A minibinder for a disaggregatase related repeat-containing protein

The starting design is a helical minibinder of 64 residues, modelled against a disaggregatase related repeat-containing protein from Methanomethylovorans sp., possibly a single domain of it.

Target: SSSVSYSAAYDNRLAESSKTTVYSSSTYIDVGKSSTSCRDVMLFDLSEYDTTDIISKATLSLYWYYPAGKTRTSDTVVEIYRPVEWDPKYVSWNNRASGTPWSTAGGSWYDKNGVAQGSIPYASLTFPASTLPDNKYYEFDVTELVQEYISGESKNTGFFIKAKTESGNYIAFYSSDSSTAARRPVLTITM

Starting design: MDIEKIVKEVMEAMAKAPDNKIKQEDAGRDHIIKHYPKEGFSIDEIEEIVSIAYARFKKKKEEQ

Predicted starting complex, target first:
């Protein structure tokens, strides 16, 4: 078997605090809520795979860095879903594309069972409220979703990233635009 | 803690960033996180400082 690692082609913040702003070049992505909710979309180019390829593992690695000096009041359970198709040039909290709103403001997704706005994620990790960033990547097992994209069962729309609940649990990871290249998001696919 | 000092520093960080609102605001946020970790600013407090600094930075730039 062999592993290949990829950089994100796009990542965009969806910010309730600025509902029509396109955040395509921010140095971070964030989830959860301090006073307003934060969510993200992220896309990796999978065009080198054909529909007959079977992968053994796909891992999305995100580097947690903030808040660094103060813990949170609630756990942050970070979840990965399959977003409705979005356009990186125009996506915001309100819109998935130019002149095209999400069916639900804040982003539209399908869960692991194909339920619109469903609650069964493809992957999740818990960042307990009492913890602080610890200088490492955190790995989300996205194997099932990436295999759906490679096989053509679903169109590759990347990852929708949000906290399960959005209350007192804001955290941030480096984005693909971070000046610290070694800490940018990575998708690793093992055949 | 001297918020006016922080605002001026954030404006200086914005001046070094590319001429793009999002990149300038990110530079300000990154400056506060890097240089004031002990203060434990929430993201809301950081955004308020950055908002003030950006408004001043933009006004100053337009007057040049």
């Amino acid at each position: 078997s062999s592993s290949v690692s990829y950089s994100a082609a796009y990542d965009n913040r969806l910010a309730e605090s600025s509902k029509t702003t396109v955040y395509s070049s921010s140095t971070y992505i964030d989830v959860g809520k301090s006073s307003t909710s934060c969510r993200d979309v992220m896309l990796f180019d999978l065009s080198e795979y054909d529909t007959t390829d079977i992968i053994s593992k796909a891992t999305l690695s995100l580097y947690w860095y903030y808040p660094a000096g103060k813990t949170r009041t609630s756990d942050t359970v970070v979840e990965i879903y399959r977003p409705v198709e979005w356009d990186p040039k125009y996506v915001s909290w309100n819109n998935r594309a130019s002149g095209t709103p999400w069916s639900t403001a804040g982003g539209s997704w399908y869960d692991k069972n194909g339920v619109a706005q469903g609650s069964i994620p493809y992957a999740s990790l818990t960042f307990p409220a009492s913890t602080l960033p610890d200088n490492k990547y955190y790995e989300f097992d996205v194997t099932e979703l990436v295999q759906e994209y490679i096989s053509g069962e679903s169109k590759n729309t990347g990852f929708f990233i949000k906290a399960k609940t959005e209350s007192g649990n804001y955290i941030a990871f480096y984005s693909s635009d971070s000046s610290t290249a070694a800490r940018r998001p990575v998708l690793t696919i093992t055949m | 803690m001297d918020i006016e000092k922080i605002v001026k520093e954030v404006m200086e960080a914005m001046a070094k960033a590319p001429d793009n609102k999002i990149k300038q605001e990110d530079a300000g946020r990154d400056h506060i996180i890097k240089h004031y970790p002990k203060e434990g600013f929430s993201i809301d407090e950081i955004e308020e400082i950055v908002s003030i600094a950006y408004a001043r930075f933009k006004k100053k730039k337009e007057e040049q």

The binder sits mostly on target loops rich in tyrosine, serine and threonine. Its helix 2 supplies I22, D26, R29, D30 and I33, a loop supplies F41, and helix 3 supplies I43, D44 and I46. All structures and binding outcomes here are computed, and none is measured. Replacements are always in the binder, and each design is built on and compared with the baseline, the best design so far.

1. Q: With F41M/I46R, would the binder be predicted to hold the target more firmly? A: No, far less firmly. In the baseline, the F41 backbone hydrogen-bonds to target Y66 and I46 packs against that tyrosine. The variant has no reliable pose. A charged arginine may suit the ring poorly, but neither replacement is isolated.

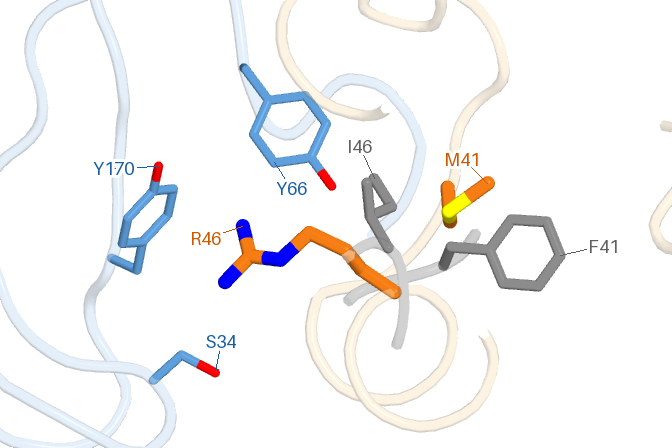
F41M/I46R near target S34, Y66 and Y170, with old side chains gray, new ones orange and target residues blue. The close-ups each come from a single predicted structure, whose polar contacts are dashed; the text goes by what most predictions agree on, which may be fewer bonds.

2. Q: What binding outcome would you anticipate from D26E/I33Q? A: A steep predicted decline. D26 rests on target S26 and hydrogen-bonds to the target T27 backbone, while I33 packs against target Y65 and Y66. No dependable complex emerges. Glutamate may overreach, or polar glutamine may cover the rings poorly.

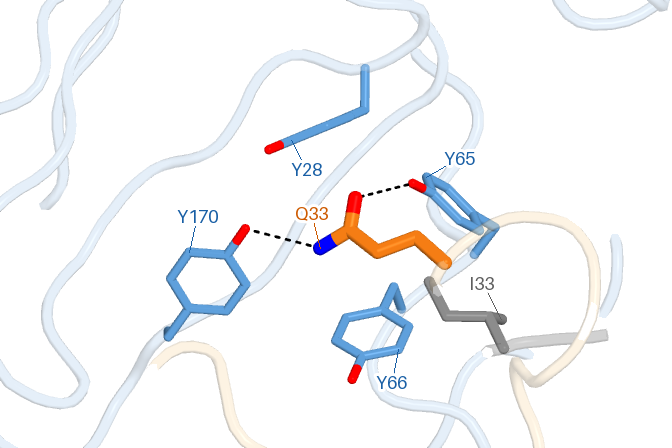
I33Q with target Y28, Y65, Y66 and Y170.

3. Q: Does R29Y/D44E at least match the baseline in predicted binding? A: No, it falls far short. R29 lies against target Y28 and hydrogen-bonds to target Y65 and Y170, while D44 bonds to target S34 and S35. Both polar anchors change together, and the variant's placement is uncertain.

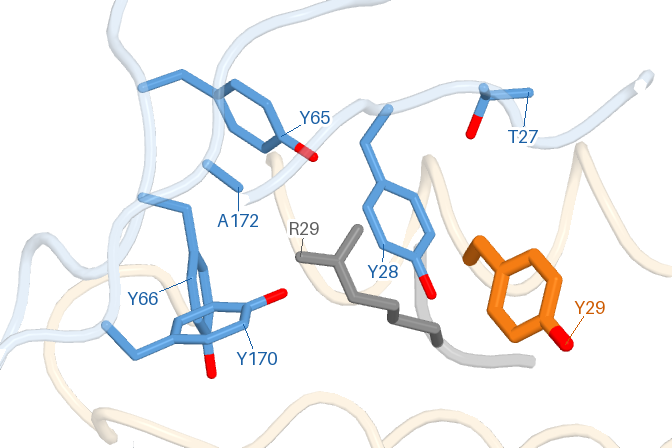
R29Y with target Y28, Y65, Y66 and Y170.

4. Q: What happens to predicted affinity with D26E/D30Y/I33P? A: It falls sharply, leaving no convincing pose. D26 and D30 both hydrogen-bond to target T27 in the baseline, and I33 covers target Y65 and Y66. Proline could also distort helix 2, though the causes cannot be separated.

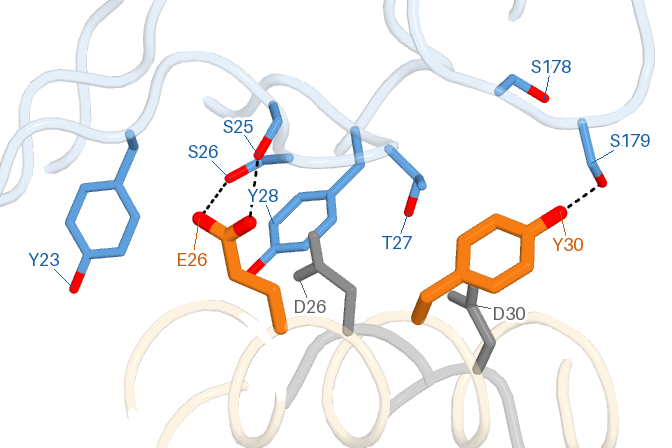
D26E/D30Y near target S25, S26, T27 and Y28.

5. Q: Is R29I/D44L an upgrade in predicted binding? A: No, it is a major downgrade, without a trustworthy pose. Neither hydrocarbon side chain can make the hydrogen bonds that R29 forms with target Y65 and Y170, or D44 with target S34 and S35. That is a plausible cause.

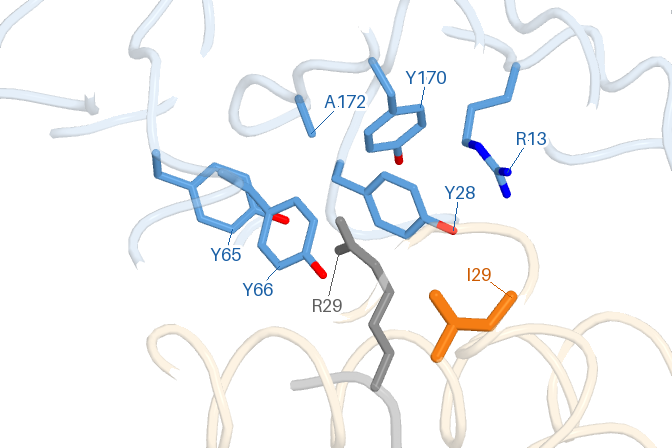
R29I with target Y28, Y65, Y66 and Y170.

6. Q: Is complex formation predicted to be favoured or disfavoured by I43L? A: Strongly disfavoured. I43, in helix 3, packs against target Y170, and with leucine the binder cannot be placed reliably. The side chains differ only in branching, so shape may matter, but that one contact does not explain so large a loss.

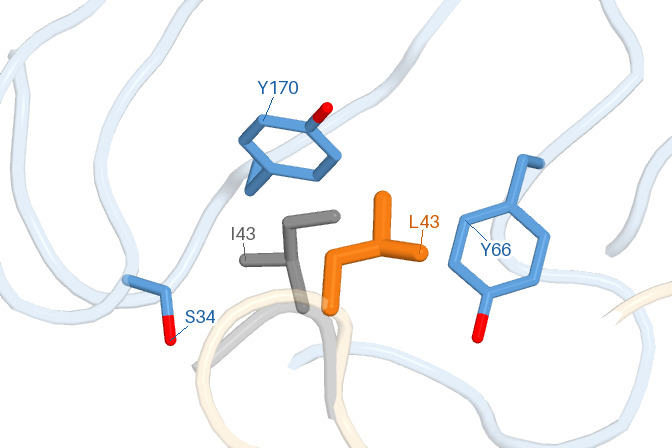
I43L, laid onto the earlier design's pose, with target S34, Y66 and Y170.

7. Q: Would K8E/N20E/S51K give a firmer predicted hold? A: Yes, firmer, and this design becomes the baseline. None of the original residues steadily contacts the target. Afterwards, E20 in a loop just brushes target S25, while E8 in helix 1 and K51 in helix 3 still make no lasting contact. The contacts do little to explain the gain.

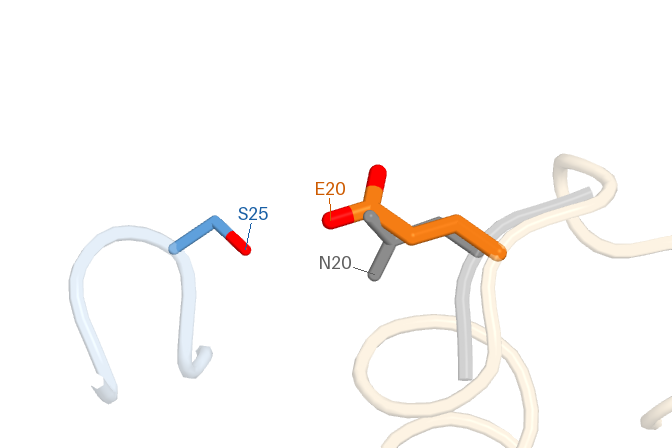
N20E beside target S25.

8. Q: What would you expect R29N to do to binding? A: A large predicted decline, with no credible pose. This lone replacement shows that R29 matters. Asparagine can hydrogen-bond, but it is uncharged and probably too short to lie along target Y28 while reaching target Y65 and Y170.

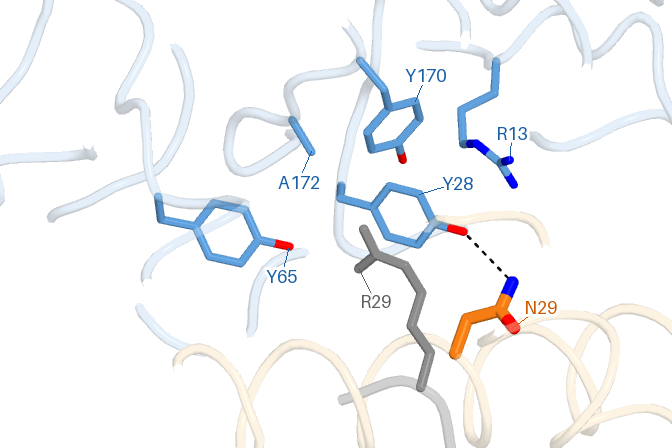
R29N with target Y28, Y65 and Y170.

9. Q: Is I43L/D44E predicted to bind at least as well as the baseline? A: No, it falls short. L43 keeps the packing on target Y170 and adds target S34. E44 still bonds to target S34 and the S35 backbone, but loses the other hydrogen bond and the packing that D44 has with that serine. Aspartate may fit better, though leucine is also suspect. Unlike design 6, this leucine variant keeps a pose, so that earlier collapse seems to depend on context.

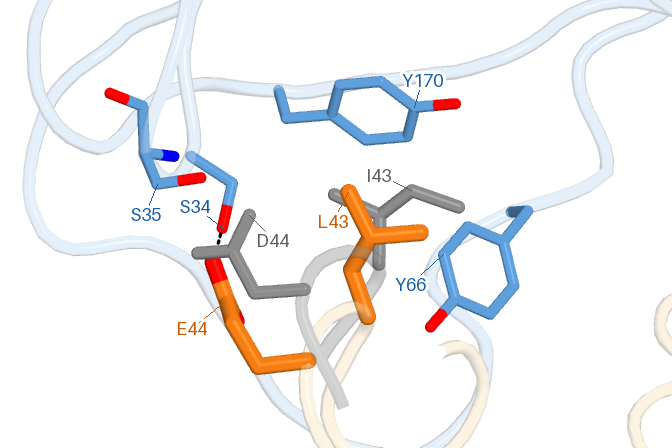
I43L/D44E with target S34, S35, Y66 and Y170.

10. Q: How does predicted affinity respond to I22N/P37G? A: It falls. I22 packs against target Y23, whereas N22 finds no steady partner. Loop position 37 only grazes target G69, before and after. The binder shifts, losing the hydrogen bonds from D26 to the target T27 backbone and from R29 to target Y65 and Y170. I22 may help seat helix 2, although glycine could also loosen the loop.

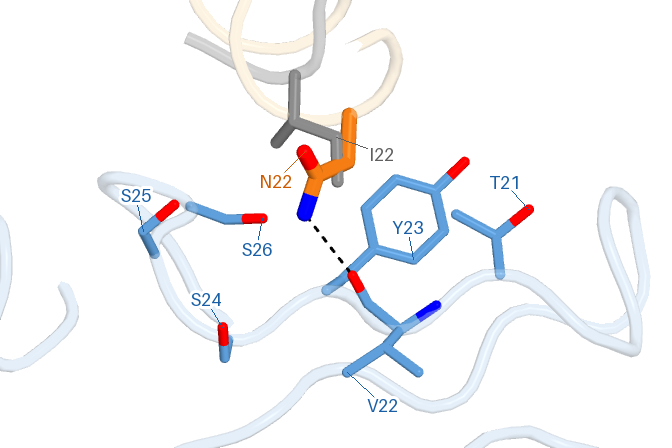
I22N with target V22, Y23, S25 and S26.

11. Q: Is E20A/I22Q/F41H a predicted upgrade for binding? A: No, it is a severe downgrade, and its pose is unresolved. The replaced residues brush target S25 (E20), pack on target Y23 (I22) and bond through the backbone to target Y66 (F41). A polar residue at 22 again accompanies a loss, without being isolated.

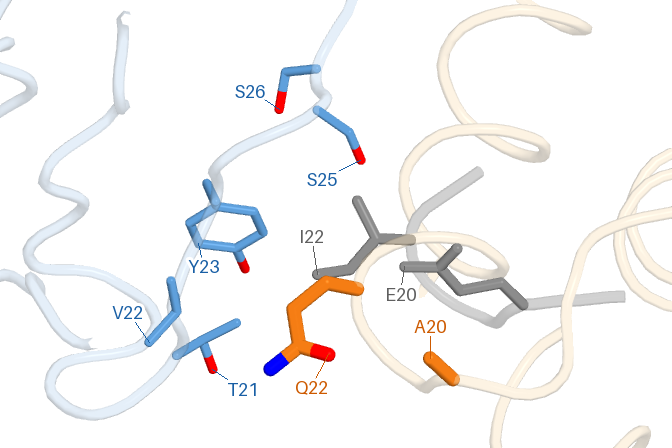
E20A/I22Q near target Y23, S25 and S26.

12. Q: Does D30H/I33F/P37L favour or disfavour the modelled complex? A: It heavily disfavours it, and no reliable placement is found. D30 bonds to target T27, I33 packs on target Y65 and Y66, and P37 skims target G69. All three replacements add bulk, so crowding is a possible cause.

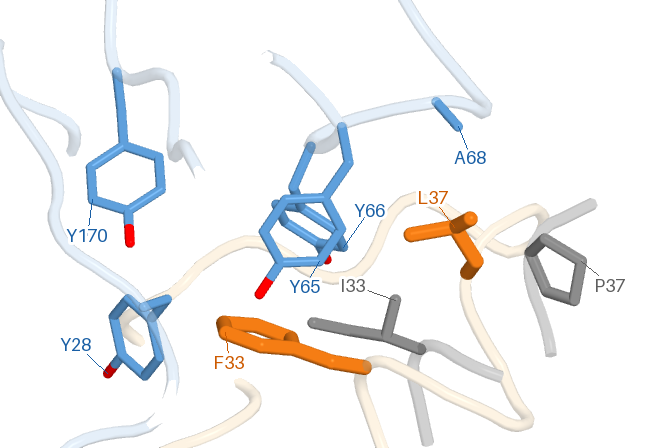
I33F/P37L with target Y65, Y66, A68 and Y170.

13. Q: Would the binder be expected to grip more firmly with R29E/F41Y/E47N? A: No, much less firmly, with no dependable pose. F41 bonds through its backbone to target Y66, and E47 has only a glancing contact with target S17. Shortening R29 and reversing its charge beside target Y28, Y65 and Y170 is the likeliest cause, given design 8.

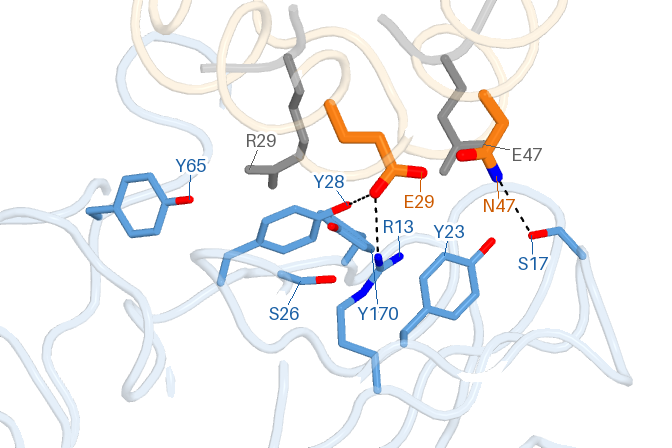
R29E/E47N with target S17, Y28, Y65 and Y170.

14. Q: What outcome would you anticipate for binding with K38A/I43H? A: A predicted improvement, and both replacements join the baseline. Loop position 38 has no steady target contact either way. Where I43 only packed on target Y170, H43 packs on target S34 and Y170, hydrogen-bonds to target Y170 and makes a backbone hydrogen bond with target Y66. R29 loses its own bond to target Y170. A polar ring plausibly suits this tyrosine and serine patch, though A38 may contribute.

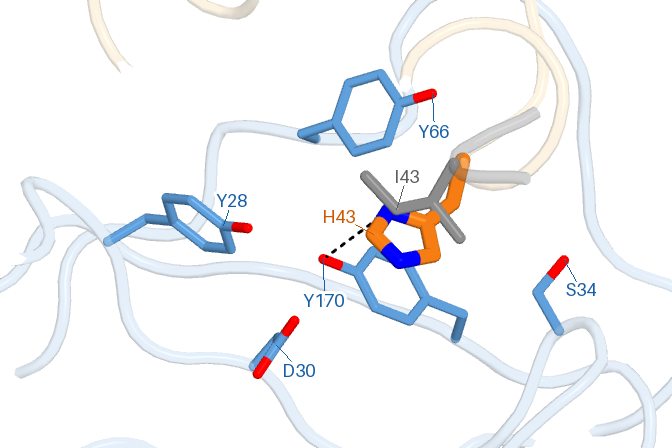
I43H with target S34, Y66 and Y170.

15. Q: Does I33Y/F41M/I46L reach the baseline's predicted binding? A: No, it misses by a wide margin and has no settled pose. All three original residues meet target Y66, I33 and I46 by packing and F41 by a backbone hydrogen bond. The replacements remain largely hydrophobic, suggesting that shape counts around this ring.

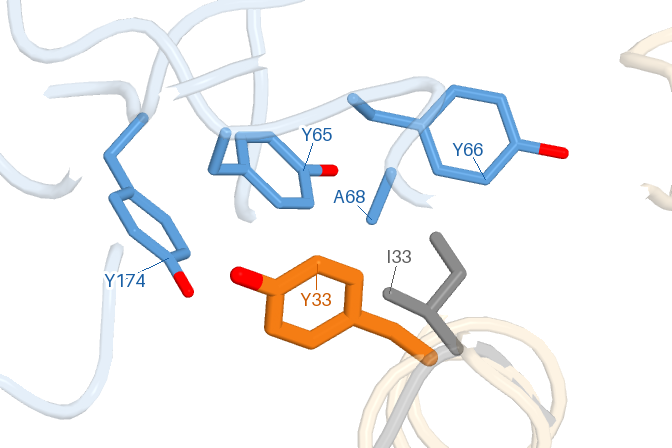
I33Y with target Y65, Y66 and A68.

16. Q: What does K21E/I22V/S42T do to computed affinity? A: It lowers it. Position 21 stays out of steady contact, V22 still packs on target Y23, and T42 grazes target Y66 as S42 did. D26 and D44 even gain packing on target S26 and S34, respectively. Valine may cover the tyrosine less fully, but the contacts leave the loss unexplained.

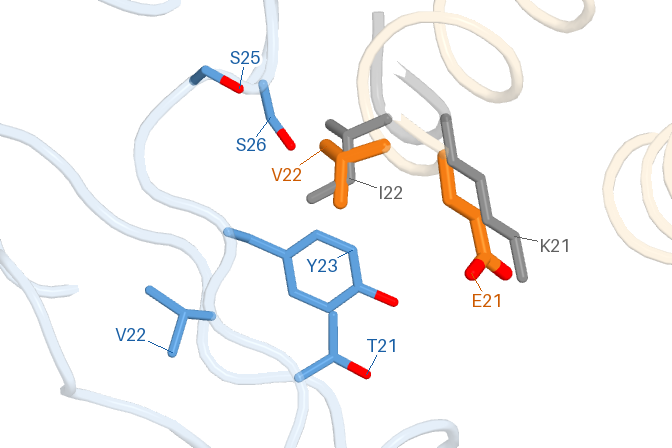
K21E/I22V near target V22, Y23 and S26.

17. Q: Is G40L an upgrade in modelled binding? A: Yes, and it enters the baseline. G40 lightly touches target G69 and K70, and L40 only the latter. Elsewhere, I22 gains packing on target S26, A38 on target A68 and E39 on target G69. The backbone bonds from F41 and H43 to target Y66 disappear, as does the H43 bond to target Y170. Leucine probably acts indirectly, reshaping the binder's loop so that its neighbours pack.

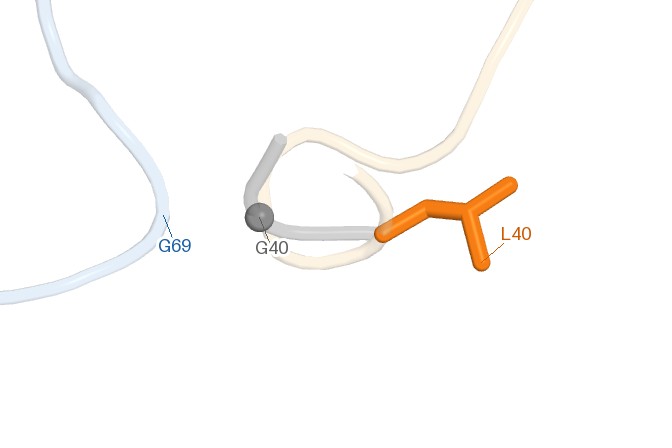
G40L beside target G69.

18. Q: Is complex formation predicted to be helped or hindered by K23R/D26E/R29M? A: Greatly hindered, with no convincing pose. K23 merely skims target S25, D26 bonds to the target T27 backbone, and R29 packs on target Y28 and bonds to target Y65. Methionine is long but lacks arginine's charge and hydrogen-bond donors. D26E again accompanies a large loss, though never alone.

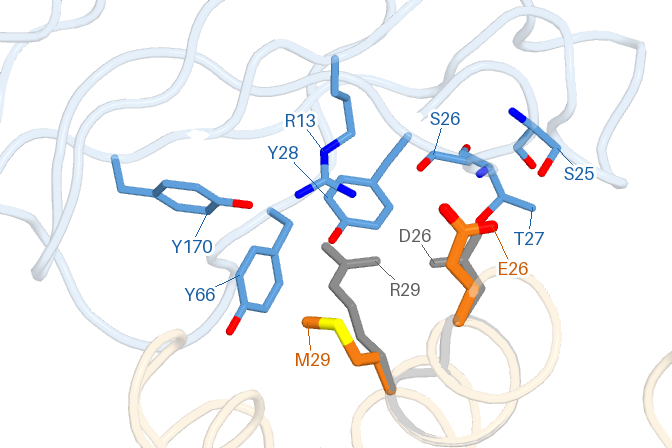
D26E/R29M, laid onto the earlier design's pose, with target S26, T27, Y28 and Y170.

The best overall is design 17, carrying K8E/N20E/K38A/G40L/I43H/S51K. It is predicted to bind far better than the start, with a confidently modelled interface.

Final design: MDIEKIVEEVMEAMAKAPDEKIKQEDAGRDHIIKHYPAELFSHDEIEEIVKIAYARFKKKKEEQ

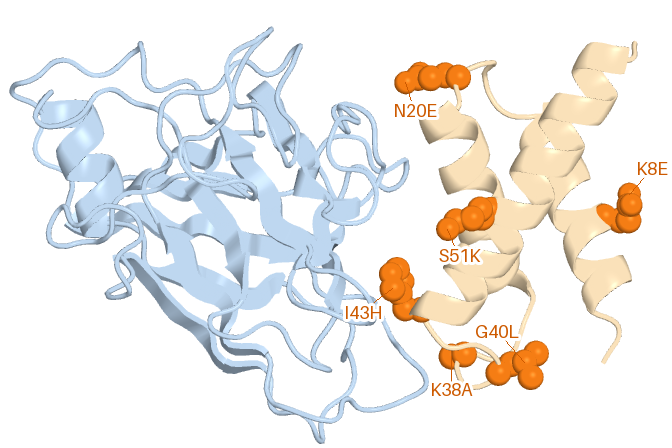
The whole final complex, with the target pale blue, the binder pale orange and side chains that differ from the start as orange spheres.

For this target, the predictions favour fitted packing against tyrosines, flanked by polar anchors. On helix 2, they favour isoleucine at 22 against target Y23 and S26, aspartate at 26 for the target T27 backbone, arginine at 29 for target Y28 and Y65, and isoleucine at 33 against target Y66. On helix 3, they favour histidine at 43 against target Y66 and Y170, aspartate at 44 for target S34 and S35, and isoleucine at 46 against target Y66. In the loops, E20 ends up hydrogen-bonded to target S25, and leucine at 40 appears to help A38 and E39 settle on target A68 and G69.

The predictions argue against replacing R29 or putting leucine at 43. More tentatively, since these changes came only in groups, they disfavour lengthening D26 or D44, enlarging D30, making position 22 polar or smaller, and altering I33, F41 or I46.